# Substitutions in an antibody Fv directed at an archaeal AsnC/Lrp protein

Target sequence: MEKAYILIGCELGAEGEIVEKIKHMDRVKDARVVYGDYDIVVEAEASTDVQLDNLITKKIRKMEKVRSTMTLGVVS

Starting Fv: VH: QVQLVQSGAEVKKPGASVKVSCKASGYTFDVNIIHWVRQAPGQGLEWMGRISRLLGLIKYAPRLQDRVTMTRDTSTSTVYMELSSLRSEDTAVYYCARSDDHPFAYWGQGTTVTVSS VL: DVVMTQSPLSLPVTLGQPASISCKSSQSLVDSEGKTYLNWFQQRPGQSPRRLIYEVSNRASGVPDRFSGSGSGTDFTLKISRVEAEDVGVYYCMQSLHNPKTFGQGTRLEIK

The two are predicted to dock like this:
């Protein structure tokens, strides 16, 4: 099992739209709008590192109005 | 076509460190998981860990986590594995292996590391 | 750690005859979607390992169809329908679901 949190910066006002789309993606356990330097936090979990990498690089990073991402791998 | 070219053989003394490089050619943006696997003389294969080239996410085998460091240079498509506090039982051939959508699709030629007094 | 157990460890085979290698895992290799993460590798003398099979039964590109894989859950088999001289080497099963990734001990295939 591979687990990560993804922090997303997006265009102002796009937070709800992005969260709604991300919640429907495979391997996404939760997505929430947050306060701080980032606008959204995503909890993701996959069977393999390739599946987790593909979610971030091929789906999340390619969404319109997503401006930045930071990925935090779970140690434990 | 993906080729993995590793750095040359090393002879080290106990207590030293070794850093092995693995350079990929035949590039794709889609999958960049690089594993390190070693094989002691006459022995089987031991997974050491992996690194994501694009995300920088690292996982080490628990048995080695105190001594192994994996790093990347995205500008040259190169990953590195450094093993510290070397012992004679670290004598092995060290392989890098790249996944495609499935694990260990392509293997480097191997780097022989010999640890001797 | 998930223990991968191969049998036999030494497999002398007459050229042209079939060969079969067993691999058993100490834990299920099936994920919540029903995918099974069992792989087979071949290592010819003096060479790097080469992927033969992924996800139990899928042959990697360039692998001859005389190689086949089967099994489910924790019990897996690699078969070579007709052994050729180039098949000499050590065969490893490997699980890629659990961390750390773990290999079987290897099965040495020899022509005899």

The target is an archaeal protein containing the ligand-binding domain of AsnC/Lrp transcription regulators. Its site centres on helical residues from Asp49 to Arg61, bordered by Met1, Arg27, Ser47 and Thr48 in loops and Glu2, Thr71 and Gly73 in strands. All structures and binding outcomes here are computed, not measured.

Numbering runs sequentially along each chain, with antibody residues marked heavy or light. Each mutant is built on and compared with the running best, initially the starting Fv.

## Heavy S52L/L54S

In CDR-H2, heavy Ser52 hydrogen-bonds to target Asp53, while heavy Leu54 has no stable contact. The mutant is a comparable predicted binder and is not kept. Heavy Leu52 only grazes target Asp49 and Asp53, and heavy Ser54 hydrogen-bonds to target Arg61, so one polar contact may replace another.

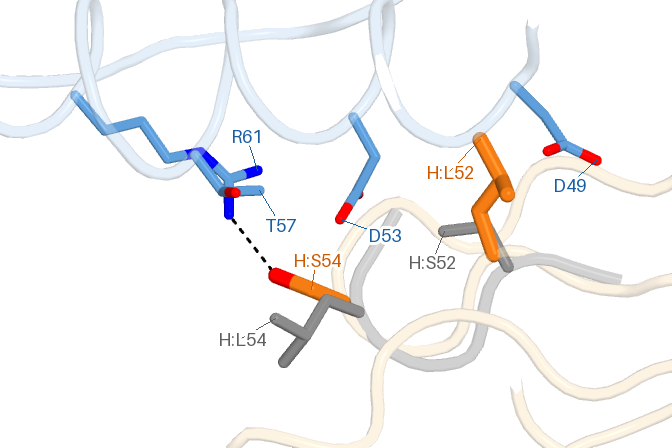
Heavy S52L/L54S, with old side chains in gray, new ones in orange, and target Asp49, Asp53, Thr57 and Arg61 in blue. These views use one predicted model apiece and draw its polar contacts as dashes; the description keeps to bonds found in a majority of the models.

## Heavy L54R

Heavy Leu54, which lacks a steady partner, becomes arginine. Predicted binding is essentially unchanged, and the starting Fv stays. The arginine forms a salt bridge with target Asp53 and both packs against and hydrogen-bonds to target Thr57. The cost of desolvating and ordering a flexible, charged side chain may cancel these gains.

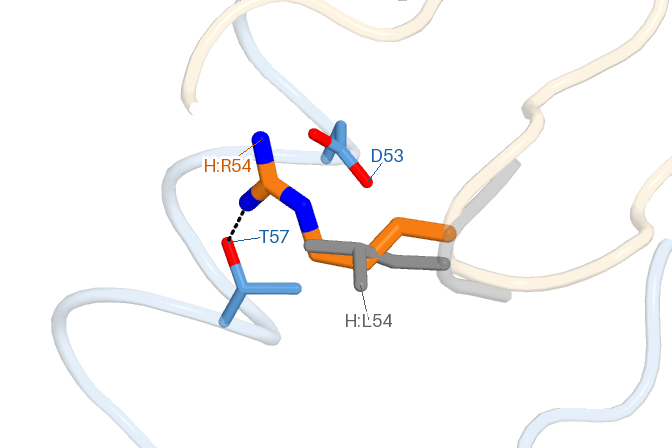
Heavy L54R beside target Asp53 and Thr57.

## Heavy V31S/S52P/F104L and light E33D

Heavy Val31 rests on target Val50, heavy Ser52 hydrogen-bonds to target Asp53, and light Glu33 pairs with target Arg27. Heavy Phe104 has no regular contact. This mutant is a far poorer predicted binder and is dropped. It has no reliable pose to inspect, though proline could plausibly distort CDR-H2.

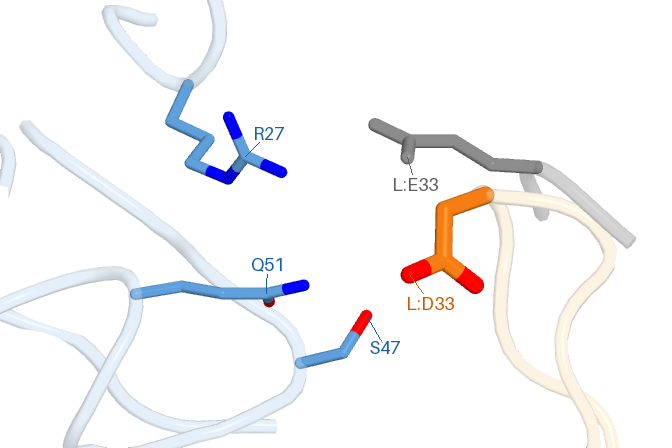
Light E33D with target Arg27, Ser47 and Gln51.

## Heavy D30Q/V31Y/I33N/S99L

In CDR-H1, heavy Asp30 lies against target Lys58, heavy Val31 against target Val50, and heavy Ile33 against target Asp49 and Asp53. Heavy Ser99, in CDR-H3, brushes target Val50. The result is a much poorer predicted binder and is discarded. Its placement is uncertain, perhaps because several CDR-H1 packing contacts are disturbed at once.

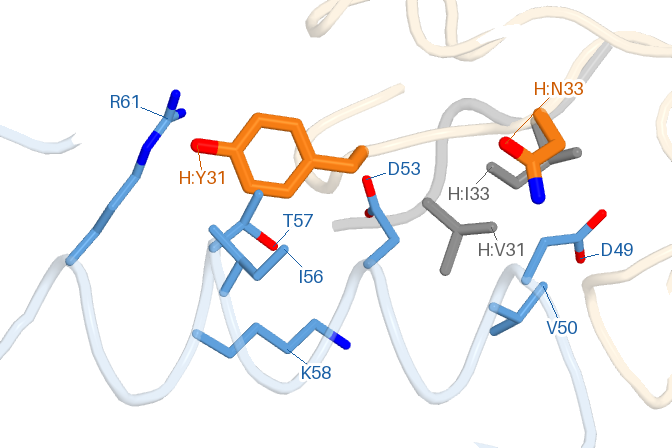
Heavy V31Y/I33N laid onto the earlier pose, near target Asp49, Val50, Asp53 and Lys58.

## Light V30Q

Light Val30, in CDR-L1, makes no lasting contact with the target. Glutamine gives a similar predicted binder and is not adopted. It also finds no partner, which probably explains the tolerance, although heavy Asp30 gains a backbone hydrogen bond with target Lys58.

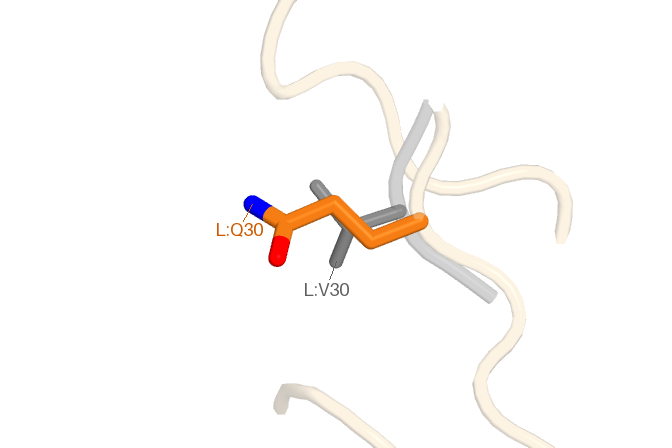
Light V30Q, with no target residue near enough to draw.

## Heavy S52M

Methionine replaces heavy Ser52, the hydrogen-bond partner of target Asp53. The mutant is a better predicted binder and becomes the running best. Heavy Met52 packs against target Asp49. Nearby, heavy Leu54 reaches target Thr57, heavy Leu57 shifts from target Thr71 to Gly73, and heavy Leu55 leaves target Asp53. A flexible, unbranched side chain may fit this helix surface better than leucine, though leucine was tested alongside another change.

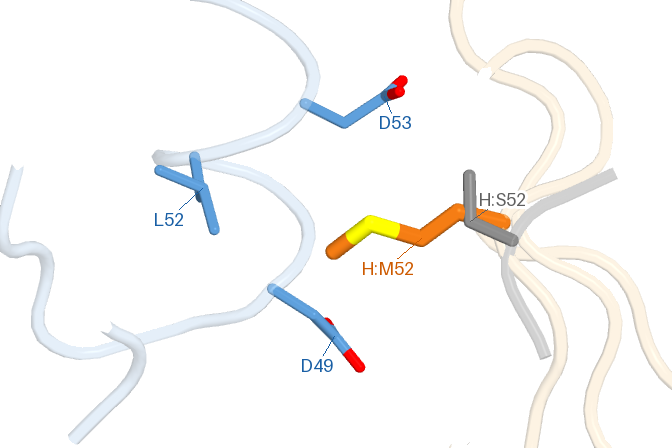
Heavy S52M against target Asp49, Leu52 and Asp53.

## Heavy R50N and light Y37R

Heavy Arg50, in CDR-H2, forms salt bridges with target Glu2 and Asp49. Light Tyr37, in CDR-L1, covers target Ser47 and Thr48 and hydrogen-bonds to target Gln51. Replacing both yields a poorer predicted binder, which is set aside. Heavy Asn50 manages only a hydrogen bond to target Asp49, and light Arg37 scarcely reaches the tyrosine's partners. Either loss could be responsible, despite a salt bridge gained between light Lys101 and target Glu2.

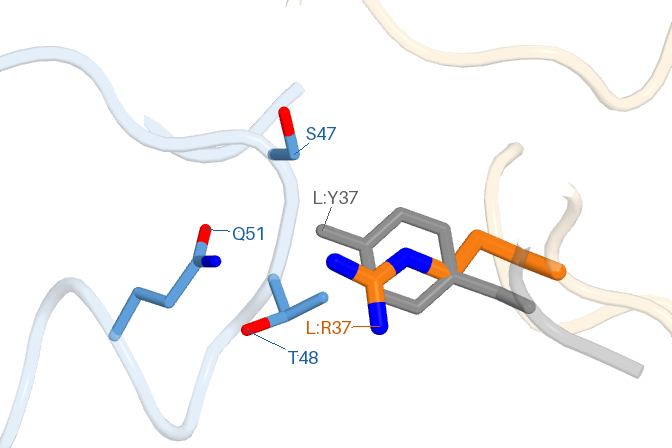
Light Y37R with target Ser47, Thr48 and Gln51.

## Heavy D101Q and light D31L/Y37Q/K101Y

Heavy Asp101 skims target Val50, Asn54 and Lys58, and light Lys101 skims target Glu2. Light Asp31 hydrogen-bonds to target Ser47, while light Tyr37 contacts target Ser47, Thr48 and Gln51. Predicted binding stays level, and the changes are not retained. Heavy Gln101 hydrogen-bonds to target Asn54, and light Leu31 lies on target Ser47 and Thr48. These gains may compensate for light Gln37 and Tyr101, which make only faint contact.

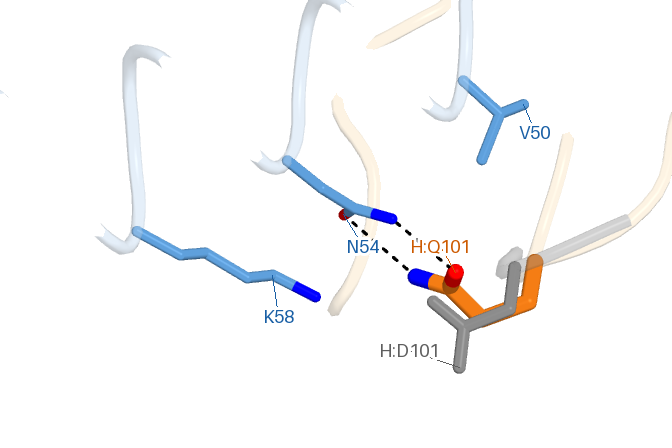
Heavy D101Q near target Val50, Asn54 and Lys58.

## Heavy R50S/L57H/S99K/D100L

Heavy Arg50 bridges target Glu2 and Asp49, heavy Leu57 sits on target Gly73, and heavy Ser99 and Asp100 graze target Val50. A far poorer predicted binder results, leaving the running best in place. No dependable pose emerges. Losing the arginine's salt bridges is a plausible cause, but it cannot be separated from the other changes.

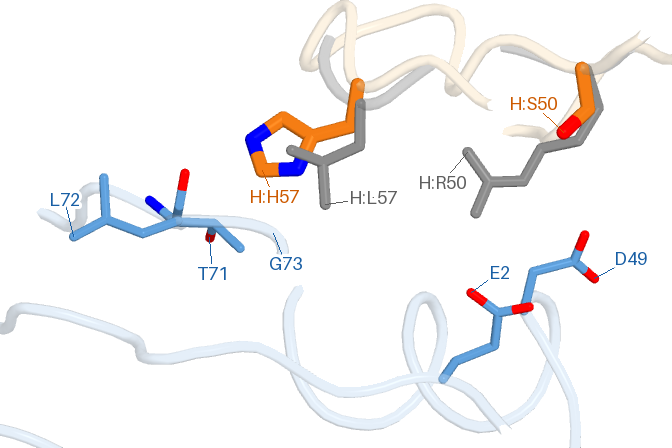
Heavy R50S/L57H laid onto the earlier pose, with target Glu2, Asp49, Thr71 and Gly73.

## Heavy L54R/S99D

Heavy Leu54 now packs against target Thr57, while heavy Ser99 just reaches target Val50. This pair gives a better predicted binder, and both changes are carried forward. Heavy Arg54 keeps the packing and adds a salt bridge to target Asp53. In CDR-L3, light Leu97 gains packing with target Met1, and light Lys101 pairs with target Glu2. Heavy Asp99 sits near target Asp49, where like charges would normally repel. Heavy L54R alone was neutral in the starting Fv, so the gain may depend on heavy Asp99 or on the heavy Met52 background.

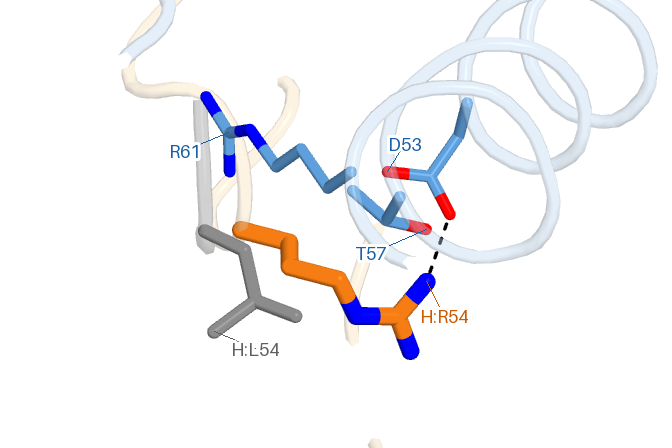
Heavy L54R with target Asp53, Thr57 and Arg61.

## Heavy D99L

Leucine replaces heavy Asp99, the acid close to target Asp49. The mutant is a poorer predicted binder, so the aspartate stays. Heavy Leu99 has no stable contact, heavy Asp100 settles on target Val50, and light Tyr37 loses its hydrogen bond to target Gln51. Direct contacts do not explain the preference for aspartate, which may help shape CDR-H3.

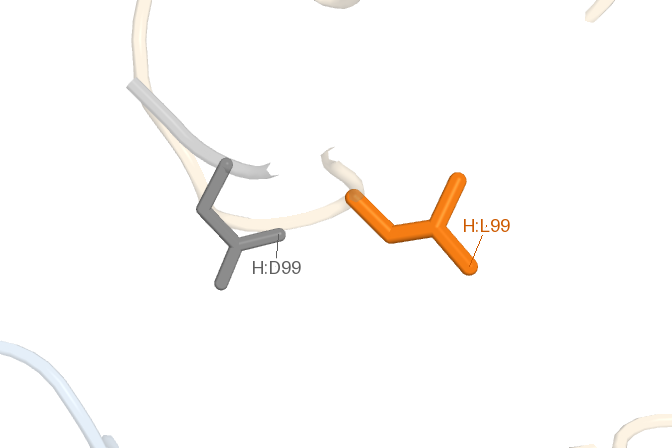
Heavy D99L, with the old binder laid onto the new pose and no target residue close enough to draw.

## Heavy R53L/L55V/F104L and light V30Q

Heavy Leu55 rests against target Ile56 and Thr57, whereas heavy Arg53, heavy Phe104 and light Val30 lack steady contacts. The combination is a better predicted binder and takes over as the running best. Heavy Val55 packs against target Asp53 and Ile56, and the other new residues remain unengaged. Heavy Met52 now reaches target Leu52, heavy Arg54 gains a backbone hydrogen bond with target Arg61, and heavy Lys59 loses a salt bridge to target Glu2. The smaller valine may let CDR-H2 sit more snugly, but no single change can be credited.

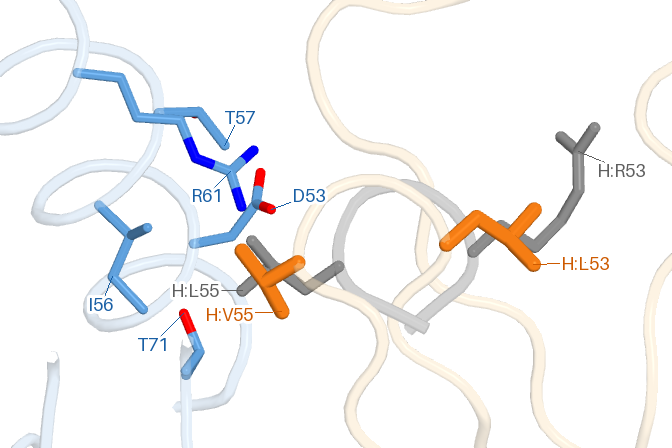
Heavy R53L/L55V near target Asp53, Ile56, Thr57 and Arg61.

## Heavy H35V

Heavy His35, in CDR-H1, makes marginal contact with target Asp49. With valine there, the Fv is an equivalent predicted binder, and histidine is retained. The valine has no consistent partner, while heavy Asn32 gains packing and a hydrogen bond with target Asp53. The histidine's contact appears dispensable.

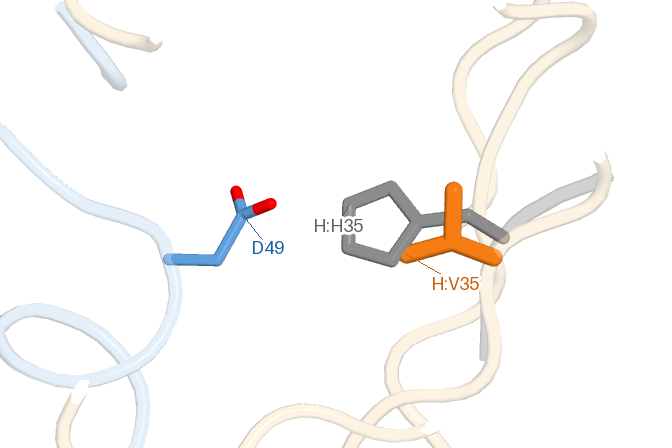
Heavy H35V beside target Asp49.

## Heavy M52L/R54S/V55L/D101K

Heavy Met52 spans target Asp49, Leu52 and Asp53, and heavy Arg54 has a backbone hydrogen bond with target Arg61. Heavy Val55 meets target Asp53 and Ile56, while heavy Asp101 brushes target Val50. The mutant is a much poorer predicted binder and is rejected. Heavy Leu52 keeps only target Asp49, heavy Leu55 returns to target Ile56 and Thr57, and heavy Ser54 and Lys101 make glancing contacts. A looser fit of CDR-H2 on the helix seems likely, though the charge reversal may also matter.

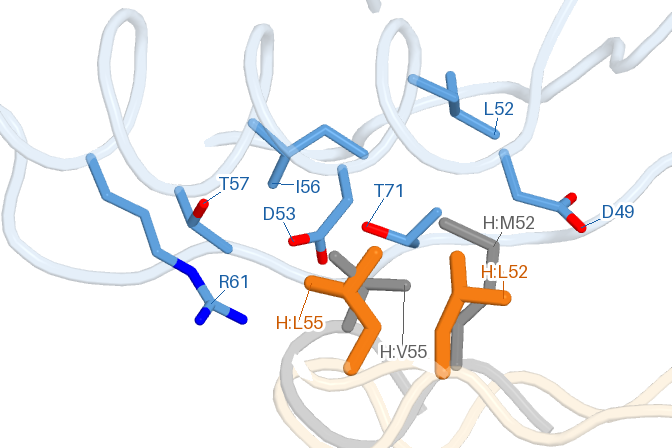
Heavy M52L/V55L with target Asp49, Leu52, Asp53, Ile56 and Thr57.

## Heavy L57W

Heavy Leu57 lies on the target's strand residues Thr71 and Gly73. Tryptophan makes the Fv a poorer predicted binder and is not kept. Its ring contacts target Glu2, Leu52 and Gly73, but heavy Met52 loses its packing with target Asp49. The added bulk probably displaces a useful neighbour.

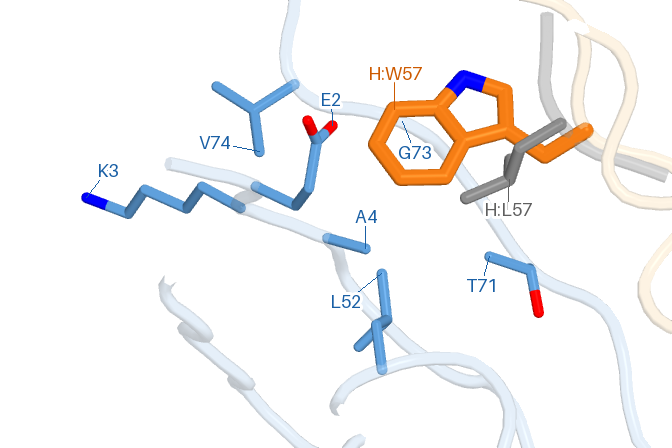
Heavy L57W among target Glu2, Leu52, Thr71 and Gly73.

## Light D31L/Y37D

Light Asp31 hydrogen-bonds to target Ser47, and light Tyr37 engages target Ser47, Thr48 and Gln51. Changing both produces a far poorer predicted binder, which is dropped. Light Leu31 packs against target Ser47 and Thr48, but light Asp37 finds no partner, and heavy Met52 slips from target Asp49. Light D31L was tolerated in the mutant containing light Y37Q, so suspicion falls on placing a short acid near an already acidic site, although that change is not isolated.

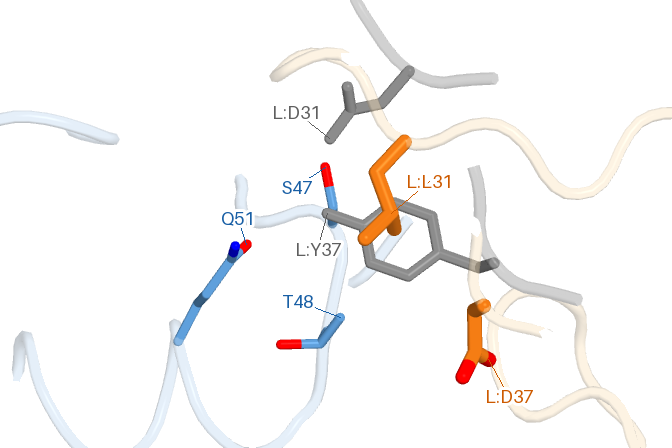
Light D31L/Y37D with target Ser47, Thr48 and Gln51.

## Heavy I33K/R50A

Heavy Ile33 packs against target Asp49 and Val50, and heavy Arg50 pairs with target Glu2 and Asp49. This mutant is a far poorer predicted binder and goes no further. It cannot be placed with confidence. Presumably a lysine at a different position cannot make up for the lost salt bridges and nonpolar packing.

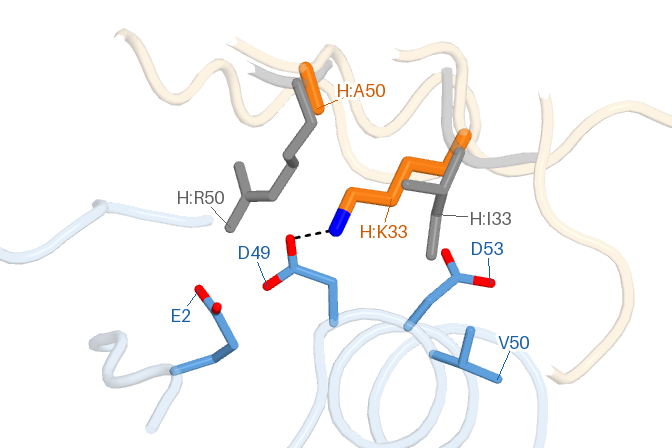
Heavy I33K/R50A near target Glu2, Asp49, Val50 and Asp53.

## Heavy I33V and light E33Y

Heavy Ile33 touches target Asp49 and Val50, while light Glu33 forms a salt bridge with target Arg27. The mutant is a comparable predicted binder, so the running best stands. Heavy Val33 retains only target Asp49, light Tyr33 grazes target Arg27, and heavy Val55 leaves target Asp53. The lost methyl group and salt bridge appear to contribute little.

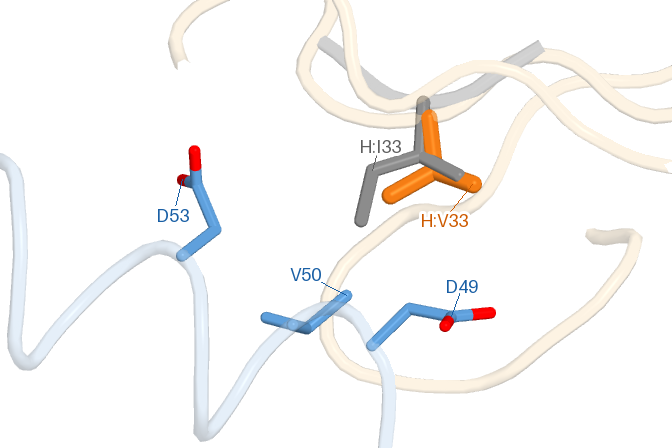
Heavy I33V with target Asp49, Val50 and Asp53.

## The resulting Fv

The overall best carries heavy S52M/R53L/L54R/L55V/S99D/F104L and light V30Q. It is a far better predicted binder than the starting Fv, with a confidently modelled interface.

Final Fv: VH: QVQLVQSGAEVKKPGASVKVSCKASGYTFDVNIIHWVRQAPGQGLEWMGRIMLRVGLIKYAPRLQDRVTMTRDTSTSTVYMELSSLRSEDTAVYYCARDDDHPLAYWGQGTTVTVSS VL: DVVMTQSPLSLPVTLGQPASISCKSSQSLQDSEGKTYLNWFQQRPGQSPRRLIYEVSNRASGVPDRFSGSGSGTDFTLKISRVEAEDVGVYYCMQSLHNPKTFGQGTRLEIK

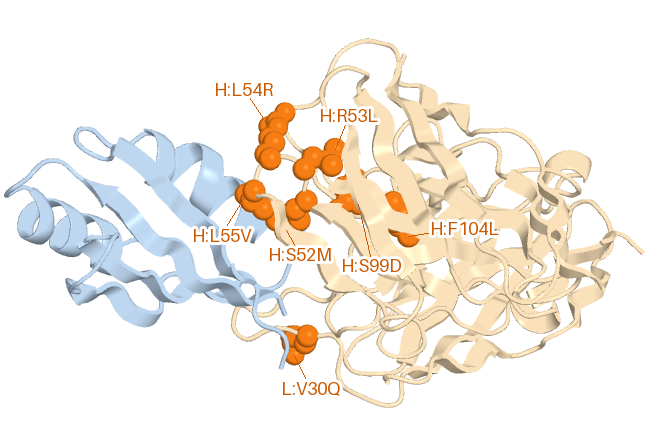
The final complex, with the target in pale blue, the binder in pale orange, and side chains that differ from the start as orange spheres.

## What this target wants from a binder

The predictions favor arginine at heavy 50, bridging target Glu2 and Asp49. Every mutant lacking it is a poorer predicted binder, although each carries other changes. Around it they favor closely fitted nonpolar side chains: methionine at heavy 52 and probably valine at heavy 55 on the target's helix, leucine at heavy 57 on its strand, and isoleucine or valine at heavy 33. Heavy Arg54 suits the helix in this setting, but its contacts alone bring no predicted gain in the starting Fv.

On the light chain, the preferred model has light Tyr37 covering target Ser47 and Thr48 and hydrogen-bonding to target Gln51, while light Leu97, Asn99 and Lys101 hold target Met1 and Glu2. Light 30, light 33 and heavy 35 tolerate the changes tried in neutral mutants.

The predictions argue against tryptophan at heavy 57, broad simultaneous changes to CDR-H1 packing and, more tentatively, either charge at light 37. They also favor aspartate over leucine at heavy 99, despite nearby target Asp49. Neither adding contacts nor removing an apparent repulsion is enough to ensure a better predicted binder.